Nanobody substitutions against a DjlA N-terminal domain-containing protein

The target was a co-chaperone DjlA N-terminal domain-containing protein from Phycisphaerae, possibly a single domain of it.

Target sequence: MTTSTRPPKFRKAVGLIAAAAMSADGDVDPAEVARYLMACEDLGIPEEEADRNLVAGFARLDSGEAASAVILEAASSVPRKLRPLCYELMVHVVGADRILAKEELDVLADVADALELSRAFTLGHMARFVRTNPDVRVPSVKVIGTMS

Starting nanobody, numbered sequentially and not by an antibody scheme: QVQLVESGGGSVQAGGSLRLSCAASGKTSNLFRFGWFRQAPGKEREGVAALNLVKGATYYADSVKGRFTVSLDNAKNTVYLQMNSLKPEDTALYYCAAAHSFAGDDLDPDEYEYWGQGTQVTVSA

The predicted pose of the binder on its target:
């Protein structure tokens, strides 16, 4: 998935949404930031731009903006044809630690809603993601009895 | 938003050891790199050691490699600089620094947003 450029609004939105998604449980995992950086590299987004966009998202959250508000605003500027890709990137980013906690699933649902993606699309992608990433753990699969 | 407080400085004879601590407080969950810098009288501030959590790596100035070790205790939000085999030329005011950003040169002070007040290290011959 390498292209010479993606629209500036898409590149900025990816960073803002990623910051909000990573912050869902109050802690930001550096593994998620590393995954975001790798995804940006694959899209041809320079490291310094990826860094600036992510930090801008964190700054908005630190100033008191709700994660859902940041997601909604950023998603509205994603070109319609790129909205499925944006969602797929967020699944990849928050799944970096191989555990999709309830908070992460909830924020991914918020992202899907803000991007106006169908439930059929988002469930289909999640199923593919879990199947193609065999180390990923969801609450009811491998750790029965240690999860809710 | 973020405060950094250094401690552990002092006087020691050449060949001795010191461990500096830097306690971070405030909004620390999205700090992705920490650095130790030093400034001797009449000299510019220079990078000593850094830890970048996104890159998963540590970096050291050539003058301290093999003698100094930077580490992080996540539970205490505290960064350490273990300084062994100290030399008189290590005498300086040592600063802890941190940043939200992760791009660029980790030993470049211009990449850092938050700074401590410094702790003095004096190494006598």
């Amino acid at each position: 998935m390498t292209t010479s450029t993606r629209p500036p609004k898409f590149r900025k939105a990816v960073g803002l949404i990623a910051a909000a998604a990573m912050s869902a449980d109050g802690d930001v995992d550096p593994a998620e930031v590393a995954r975001y950086l790798m995804a940006c590299e694959d899209l041809g987004i320079p490291e310094e731009e990826a860094d600036r966009n992510l930090v801008a998202g964190f700054a908005r959250l630190d100033s008191g903006e709700a994660a859902s508000a940041v997601i909604l605003e950023a998603a509205s500027s994603v070109p319609r044809k790129l909205r499925p890709l944006c969602y797929e990137l967020m699944v990849h980013v928050v799944g970096a630690d191989r555990i999709l906690a309830k908070e992460e699933l909830d924020v991914l649902a918020d992202v899907a809603d803000a991007l106006e993606l169908s439930r059929a699309f988002t469930l289909g992608h999640m199923a593919r993601f879990v199947r193609t990433n065999p180390d990923v753990r969801v609450p009811s699969v491998k750790v029965i009895g240690t999860m809710s | 938003q973020v405060q950094l407080v250094e401690s552990g400085g002092g006087s020691v004879q050449a060949g001795g050891s010191l461990r500096l601590s830097c306690a971070a407080s405030g909004k620390t969950s999205n700090l992705f790199r920490f650095g130790w810098f030093r400034q001797a009288p009449g000299k510019e501030r220079e990078g000593v050691a850094a830890l970048n959590l996104v890159k998963g790596a540590t970096y050291y100035a050539d003058s301290v490699k093999g003698r100094f070790t930077v580490s992080l205790d996540n539970a205490k939000n505290t960064v350490y600089l273990q300084m062994n085999s100290l030399k008189p030329e290590d005498t300086a005011l040592y600063y802890c620094a941190a940043a939200h950003s992760f791009a660029g040169d980790d030993l470049d002070p211009d990449e850092y947003e938050y700074w401590g007040q410094g702790t003095q290290v004096t190494v006598s011959a």

Every structure and binding outcome here was predicted by computer, and none was measured.

Trial 1 put leucine in place of both Phe32 in the binder's CDR1 loop and Phe102 in CDR3. Phe32 had rested against target Val28, Val33 and Phe58, while Phe102 had touched target Val33, Leu37 and Asp51, with a backbone hydrogen bond to Asp51. The variant scored far below the starting design, which remained the incumbent. No reliable pose emerged. Leucine is hydrophobic too, so the loss may have come from size or shape at either site.

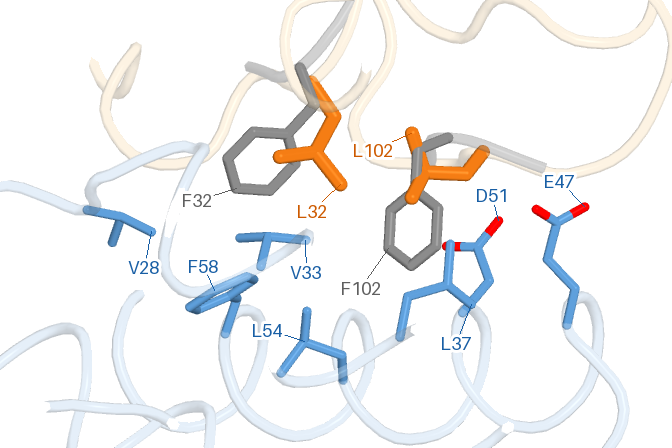
Leucine in place of Phe32 and Phe102 on the incumbent's pose, with old side chains gray, new ones orange and target residues, including Val33, Leu37 and Phe58, blue. Throughout, dashed lines are the polar contacts of just the one model drawn; only those that persist from model to model count as bonds in the text.

Trial 2 used glycine in place of Leu53 in CDR2, which lay against target Pro30, and glutamate in place of Gly104, which grazed target Glu47. The result was expected to be a much weaker binder and could not be placed confidently. Losing a hydrophobic contact and bringing two negative charges together were both plausible causes.

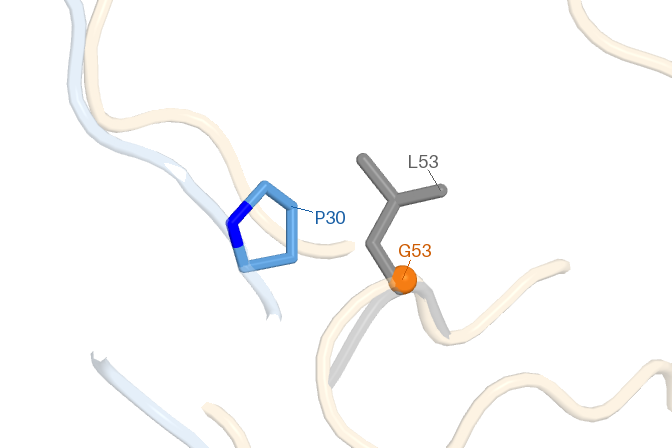
Glycine in place of Leu53, overlaid on the incumbent's pose beside target Pro30.

In trial 3, tyrosine took the place of Ser29 and methionine that of Ala103. The serine had only brushed target Gly26, Asp27 and Val28. The alanine had sat against target Glu47, Glu48 and Asp51, with a backbone hydrogen bond to the last. This pair scored far below the incumbent, with no dependable pose. Methionine may have been too long for the alanine's niche, though its effect was not isolated.

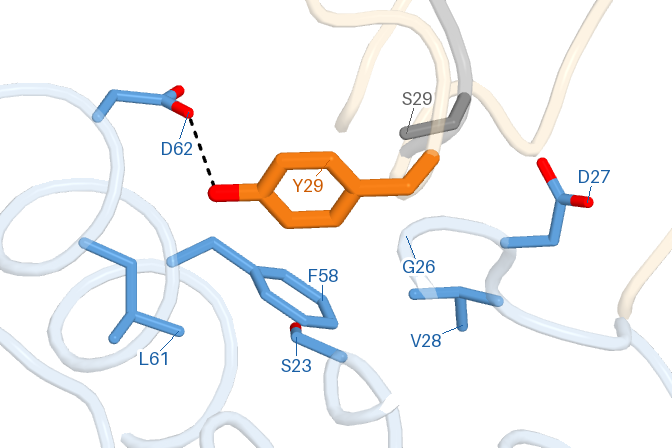
Tyrosine in place of Ser29, near target Gly26, Asp27, Val28 and Asp62.

Trial 4 put isoleucine in place of both Phe32, on the target's hydrophobic patch of Val28, Val33 and Phe58, and Gly104, at the edge of target Glu47. Predicted binding fell sharply, and the pose was uncertain. A branched side chain might have covered the patch poorly at 32 or restricted the backbone at 104.

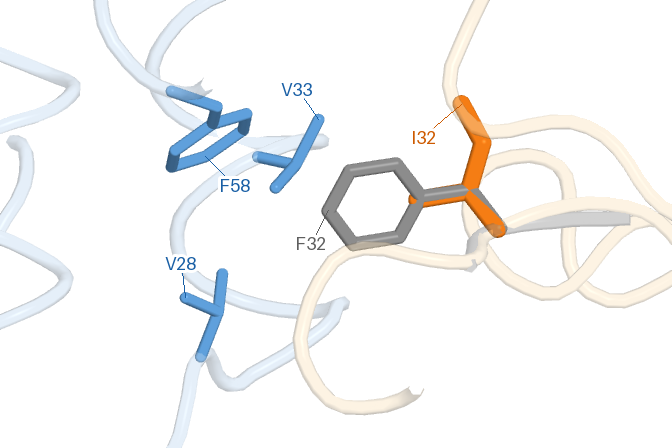
Isoleucine in place of Phe32 on the incumbent's pose, with target Val28, Val33 and Phe58.

The same two residues, with the same contacts, changed in trial 5: glutamine in place of Phe32 and leucine in place of Gly104. This design scored far below the incumbent and had no trustworthy pose. A polar amide would be a poor partner for the hydrophobic patch, and the lost glycine could also have mattered.

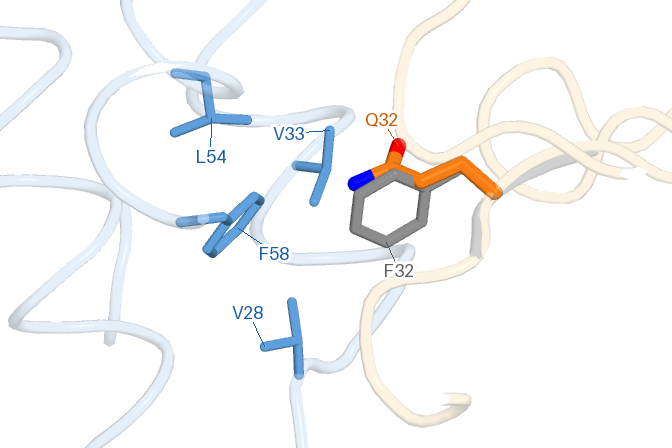
Glutamine in place of Phe32 on the incumbent's pose, facing target Val28, Val33 and Phe58.

Trial 6 tried glycine in place of Ser29, which skimmed the target loop from Gly26 to Val28, and leucine in place of Val54, which met target Val33 and Ala34. A much weaker binder was expected, and its contacts could not be assigned. Leucine may have crowded the target helix, or glycine may have loosened CDR1.

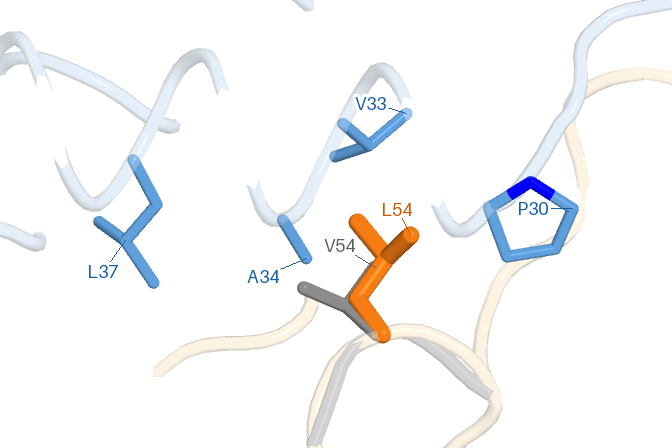
Leucine in place of Val54 on the incumbent's pose, beside target Val33 and Ala34.

Trial 7 placed valine at Leu53 and isoleucine at Val54, the binder pair covering target Pro30, Val33 and Ala34. It scored far below the incumbent, without a convincing pose. Both substitutions preserved hydrophobicity, which suggested that exact shape mattered in this part of CDR2.

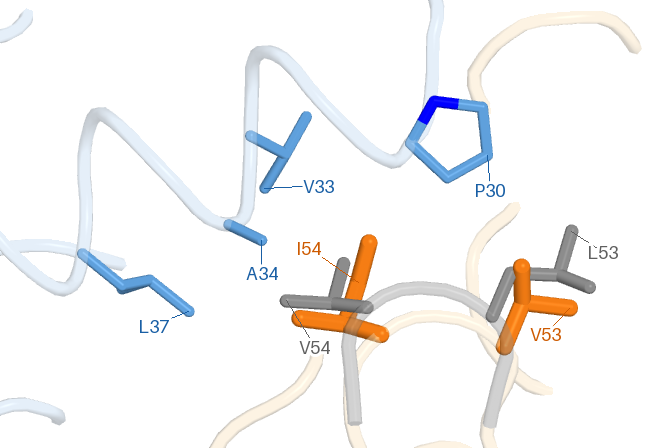
Valine in place of Leu53 and isoleucine in place of Val54, with target Pro30, Val33, Ala34 and Leu37.

Trial 8 put valine in place of Phe32 and proline in place of Phe102. The two rings had shared target Val33, the first also reaching Val28 and Phe58 and the second Leu37 and Asp51. Expected binding was far weaker, and no clear pose formed. Valine has much less reach, while proline constrains the backbone and lacks its amide hydrogen, so either could have been responsible.

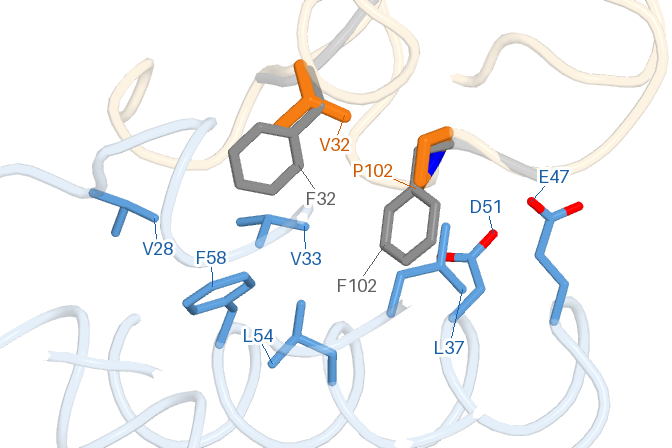
Valine in place of Phe32 and proline in place of Phe102 on the incumbent's pose, with target Val33, Leu37, Asp51 and Phe58.

Trial 9 combined leucine in place of Val54, next to target Val33 and Ala34, with alanine in place of Gly104, marginally touching target Glu47. The variant scored far below the incumbent, its placement unresolved. Each substitution added just one carbon, so at least one site seemed to have little tolerance for a change of shape.

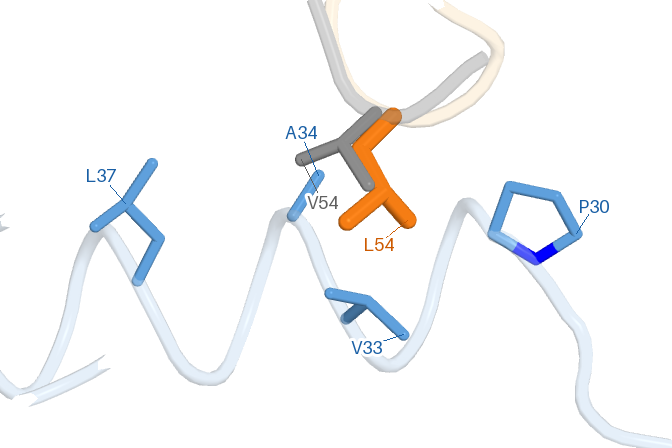
Leucine in place of Val54 on the incumbent's pose, among target Pro30, Val33, Ala34 and Leu37.

Trial 10 introduced glycine in place of Asn30, which leaned on target Phe58, and proline in place of Ala103, which adjoined target Glu47, Glu48 and Asp51. It was expected to be a far weaker binder and gave no reliable contacts. Proline may have disrupted the backbone hydrogen bond to Asp51, while glycine left no side chain to meet Phe58.

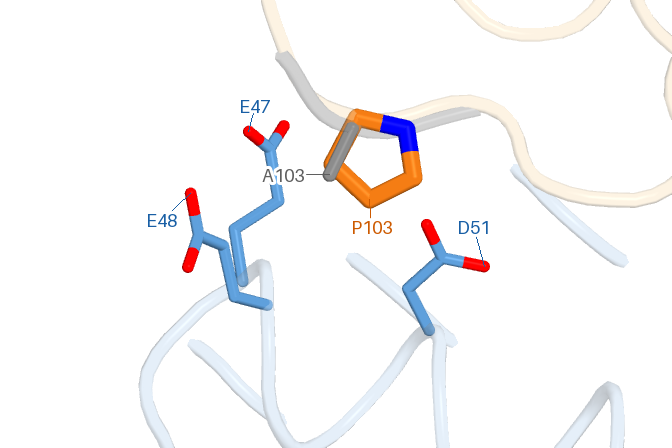
Proline in place of Ala103 on the incumbent's pose, with target Glu47, Glu48 and Asp51.

Trial 11 put arginine in place of both Asn30, against target Phe58, and Ser101, lightly touching target Asp51 and Val55. It scored about level with the incumbent and was not kept. Arg30 contacted target Val28 and Phe58 and formed a salt bridge with Asp62, and Arg101 formed salt bridges with target Glu48 and Asp51. However, binder Glu111 now lay close to target Glu48. That repulsion, or the cost of stripping water from charged groups, may have offset the new pairings.

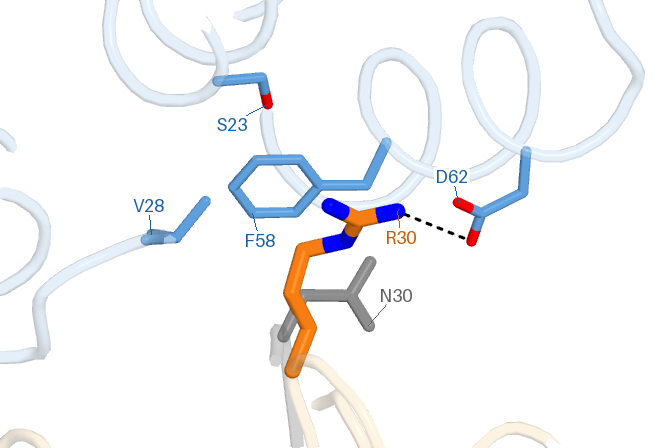
Arginine in place of Asn30, with target Ser23, Val28, Phe58 and Asp62.

In trial 12, proline stood in place of Lys55, which scarcely reached target Glu47, and tryptophan in place of Phe102, which met target Val33, Leu37 and Asp51. The design fell far below the incumbent and lacked a credible pose. The larger ring might not have fitted, or proline might have distorted CDR2.

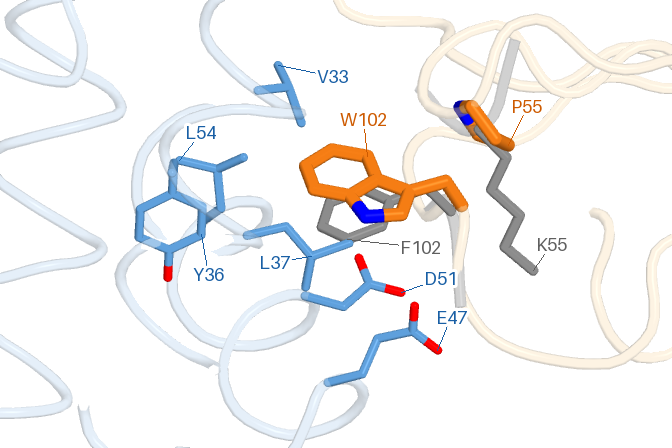
Proline in place of Lys55 and tryptophan in place of Phe102 on the incumbent's pose, with target Leu37, Glu47 and Asp51.

Trial 13 used isoleucine in place of Asn30, beside target Phe58, and leucine in place of Phe102, beside target Val33, Leu37 and Asp51. Much weaker binding was predicted, with no settled pose. As in trial 1, suspicion fell on leucine at 102, but both times it had a companion substitution.

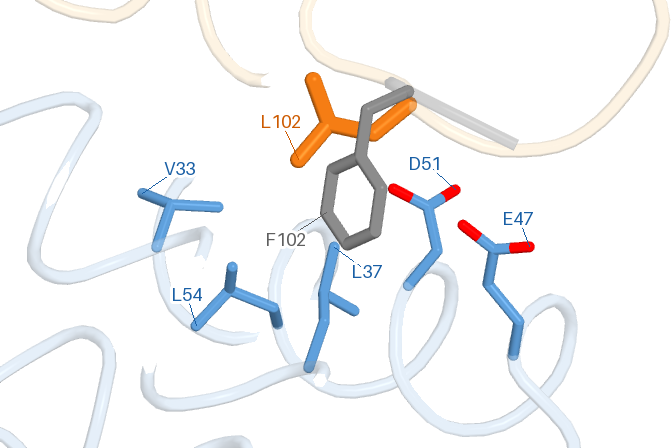
Leucine in place of Phe102, with target Val33, Leu37 and Asp51.

Trial 14 put isoleucine in place of Phe102, at that same target site, and arginine in place of Tyr112, which had no consistent target contact. This variant scored above the incumbent and replaced it, carrying both substitutions forward. Ile102 kept the contacts with target Leu37 and Asp51, including the backbone hydrogen bond, but gave up Val33. Arg112 made no steady contact either. Elsewhere, binder Lys27 gained a hydrogen bond to the backbone of target Asp62, and binder Phe32 lost touch with target Phe58. Isoleucine's branching near the backbone may have suited the loop, but the contacts did not clearly explain the gain or show which substitution supplied it.

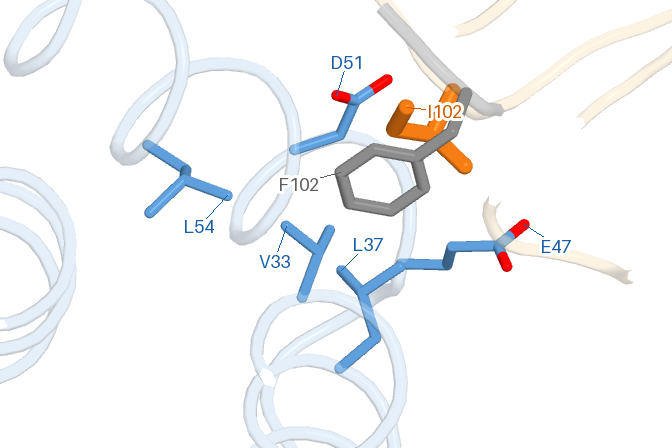
Isoleucine in place of Phe102, with target Val33, Leu37 and Asp51.

Trial 15 tried leucine in place of Phe32, now against target Val28, Pro30 and Val33, and glutamine in place of Ser101, which grazed target Asp51 and Val55. It scored far below the new incumbent and could not be positioned reliably. Another loss involving Phe32 suggested that its broad ring mattered, although the glutamine could have contributed.

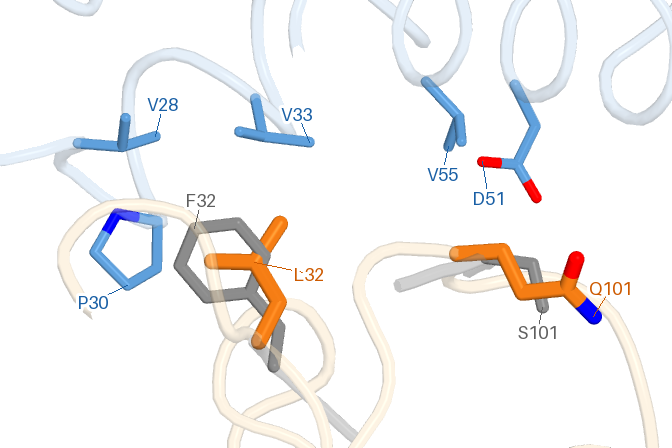
Leucine in place of Phe32 and glutamine in place of Ser101, with target Val28, Pro30, Val33, Asp51 and Val55.

Trial 16 put tyrosine in place of Ser29, which brushed target Gly26 and Val28, and histidine in place of Asn30, which touched target Phe58 and by now hydrogen-bonded to Asp62. The design was expected to be a stronger binder and became the incumbent. Both new rings lay against target Val28 and Asp62 and hydrogen-bonded to Asp62, and His30 retained the Phe58 contact. Polar rings probably helped by covering hydrophobic surface while also satisfying the carboxylate. Tyrosine's acceptance here pointed to methionine as the likelier problem in trial 3, though the surrounding sequence differed.

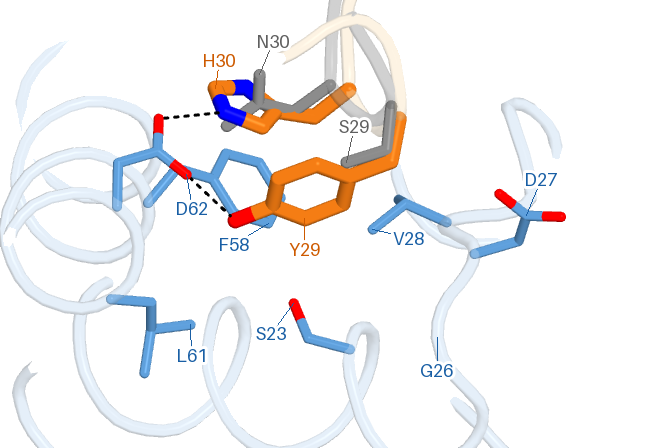
Tyrosine in place of Ser29 and histidine in place of Asn30, with target Val28, Phe58 and Asp62.

Trial 17 used tryptophan in place of Tyr29, which touched target Val28 and hydrogen-bonded to Asp62, and leucine in place of Val54, which met target Pro30, Val33 and Ala34. It scored far below the incumbent, leaving no dependable pose. Losing the tyrosine hydroxyl may have hurt, but leucine at binder position 54 had also featured in two earlier large losses.

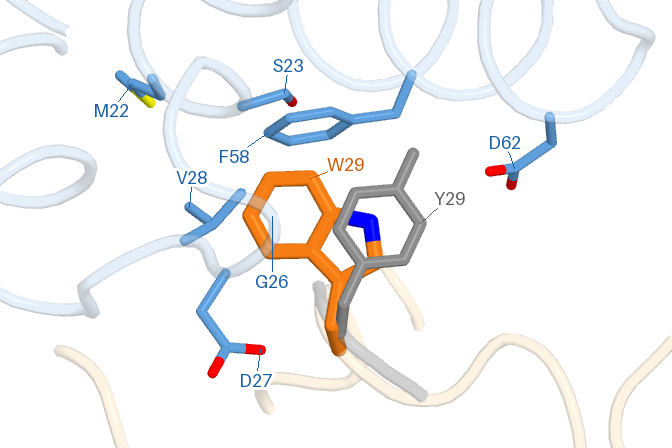
Tryptophan in place of Tyr29 on the incumbent's pose, with target Val28, Phe58 and Asp62.

The best design came from trial 16 and scored far above the start. It carried tyrosine in place of Ser29, histidine in place of Asn30, isoleucine in place of Phe102 and arginine in place of Tyr112.

Final sequence: QVQLVESGGGSVQAGGSLRLSCAASGKTYHLFRFGWFRQAPGKEREGVAALNLVKGATYYADSVKGRFTVSLDNAKNTVYLQMNSLKPEDTALYYCAAAHSIAGDDLDPDEREYWGQGTQVTVSA

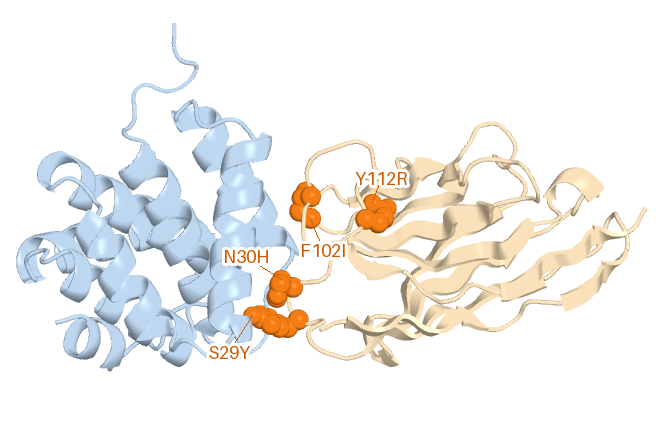
The whole final complex, with the target pale blue, the binder pale orange and side chains differing from the start as orange spheres.

The predictions favored a binder that engaged this target with all three loops. In CDR1, that meant polar rings at 29 and 30 spanning target Val28, Phe58 and Asp62, with Lys27 beside Asp62 and phenylalanine at 32 over target Val28, Pro30 and Val33. In CDR2, it meant hydrophobic Leu53 and compact Val54 against the target helix at Pro30, Val33 and Ala34. In CDR3, His100 met target Val55, isoleucine at 102 (introduced together with Arg112) met target Leu37, and both Ile102 and the small Ala103 made backbone hydrogen bonds to target Asp51.

The predictions disfavored designs that replaced binder Phe32, Leu53, Val54, Ala103 or Gly104, or put leucine, proline or tryptophan at 102, and extra salt bridges from arginines at 30 and 101 brought no net benefit. Because substitutions always came in pairs, the best-supported cautions were the recurring ones: avoid removing the ring at 32, enlarging Val54 or adding a side chain at 104.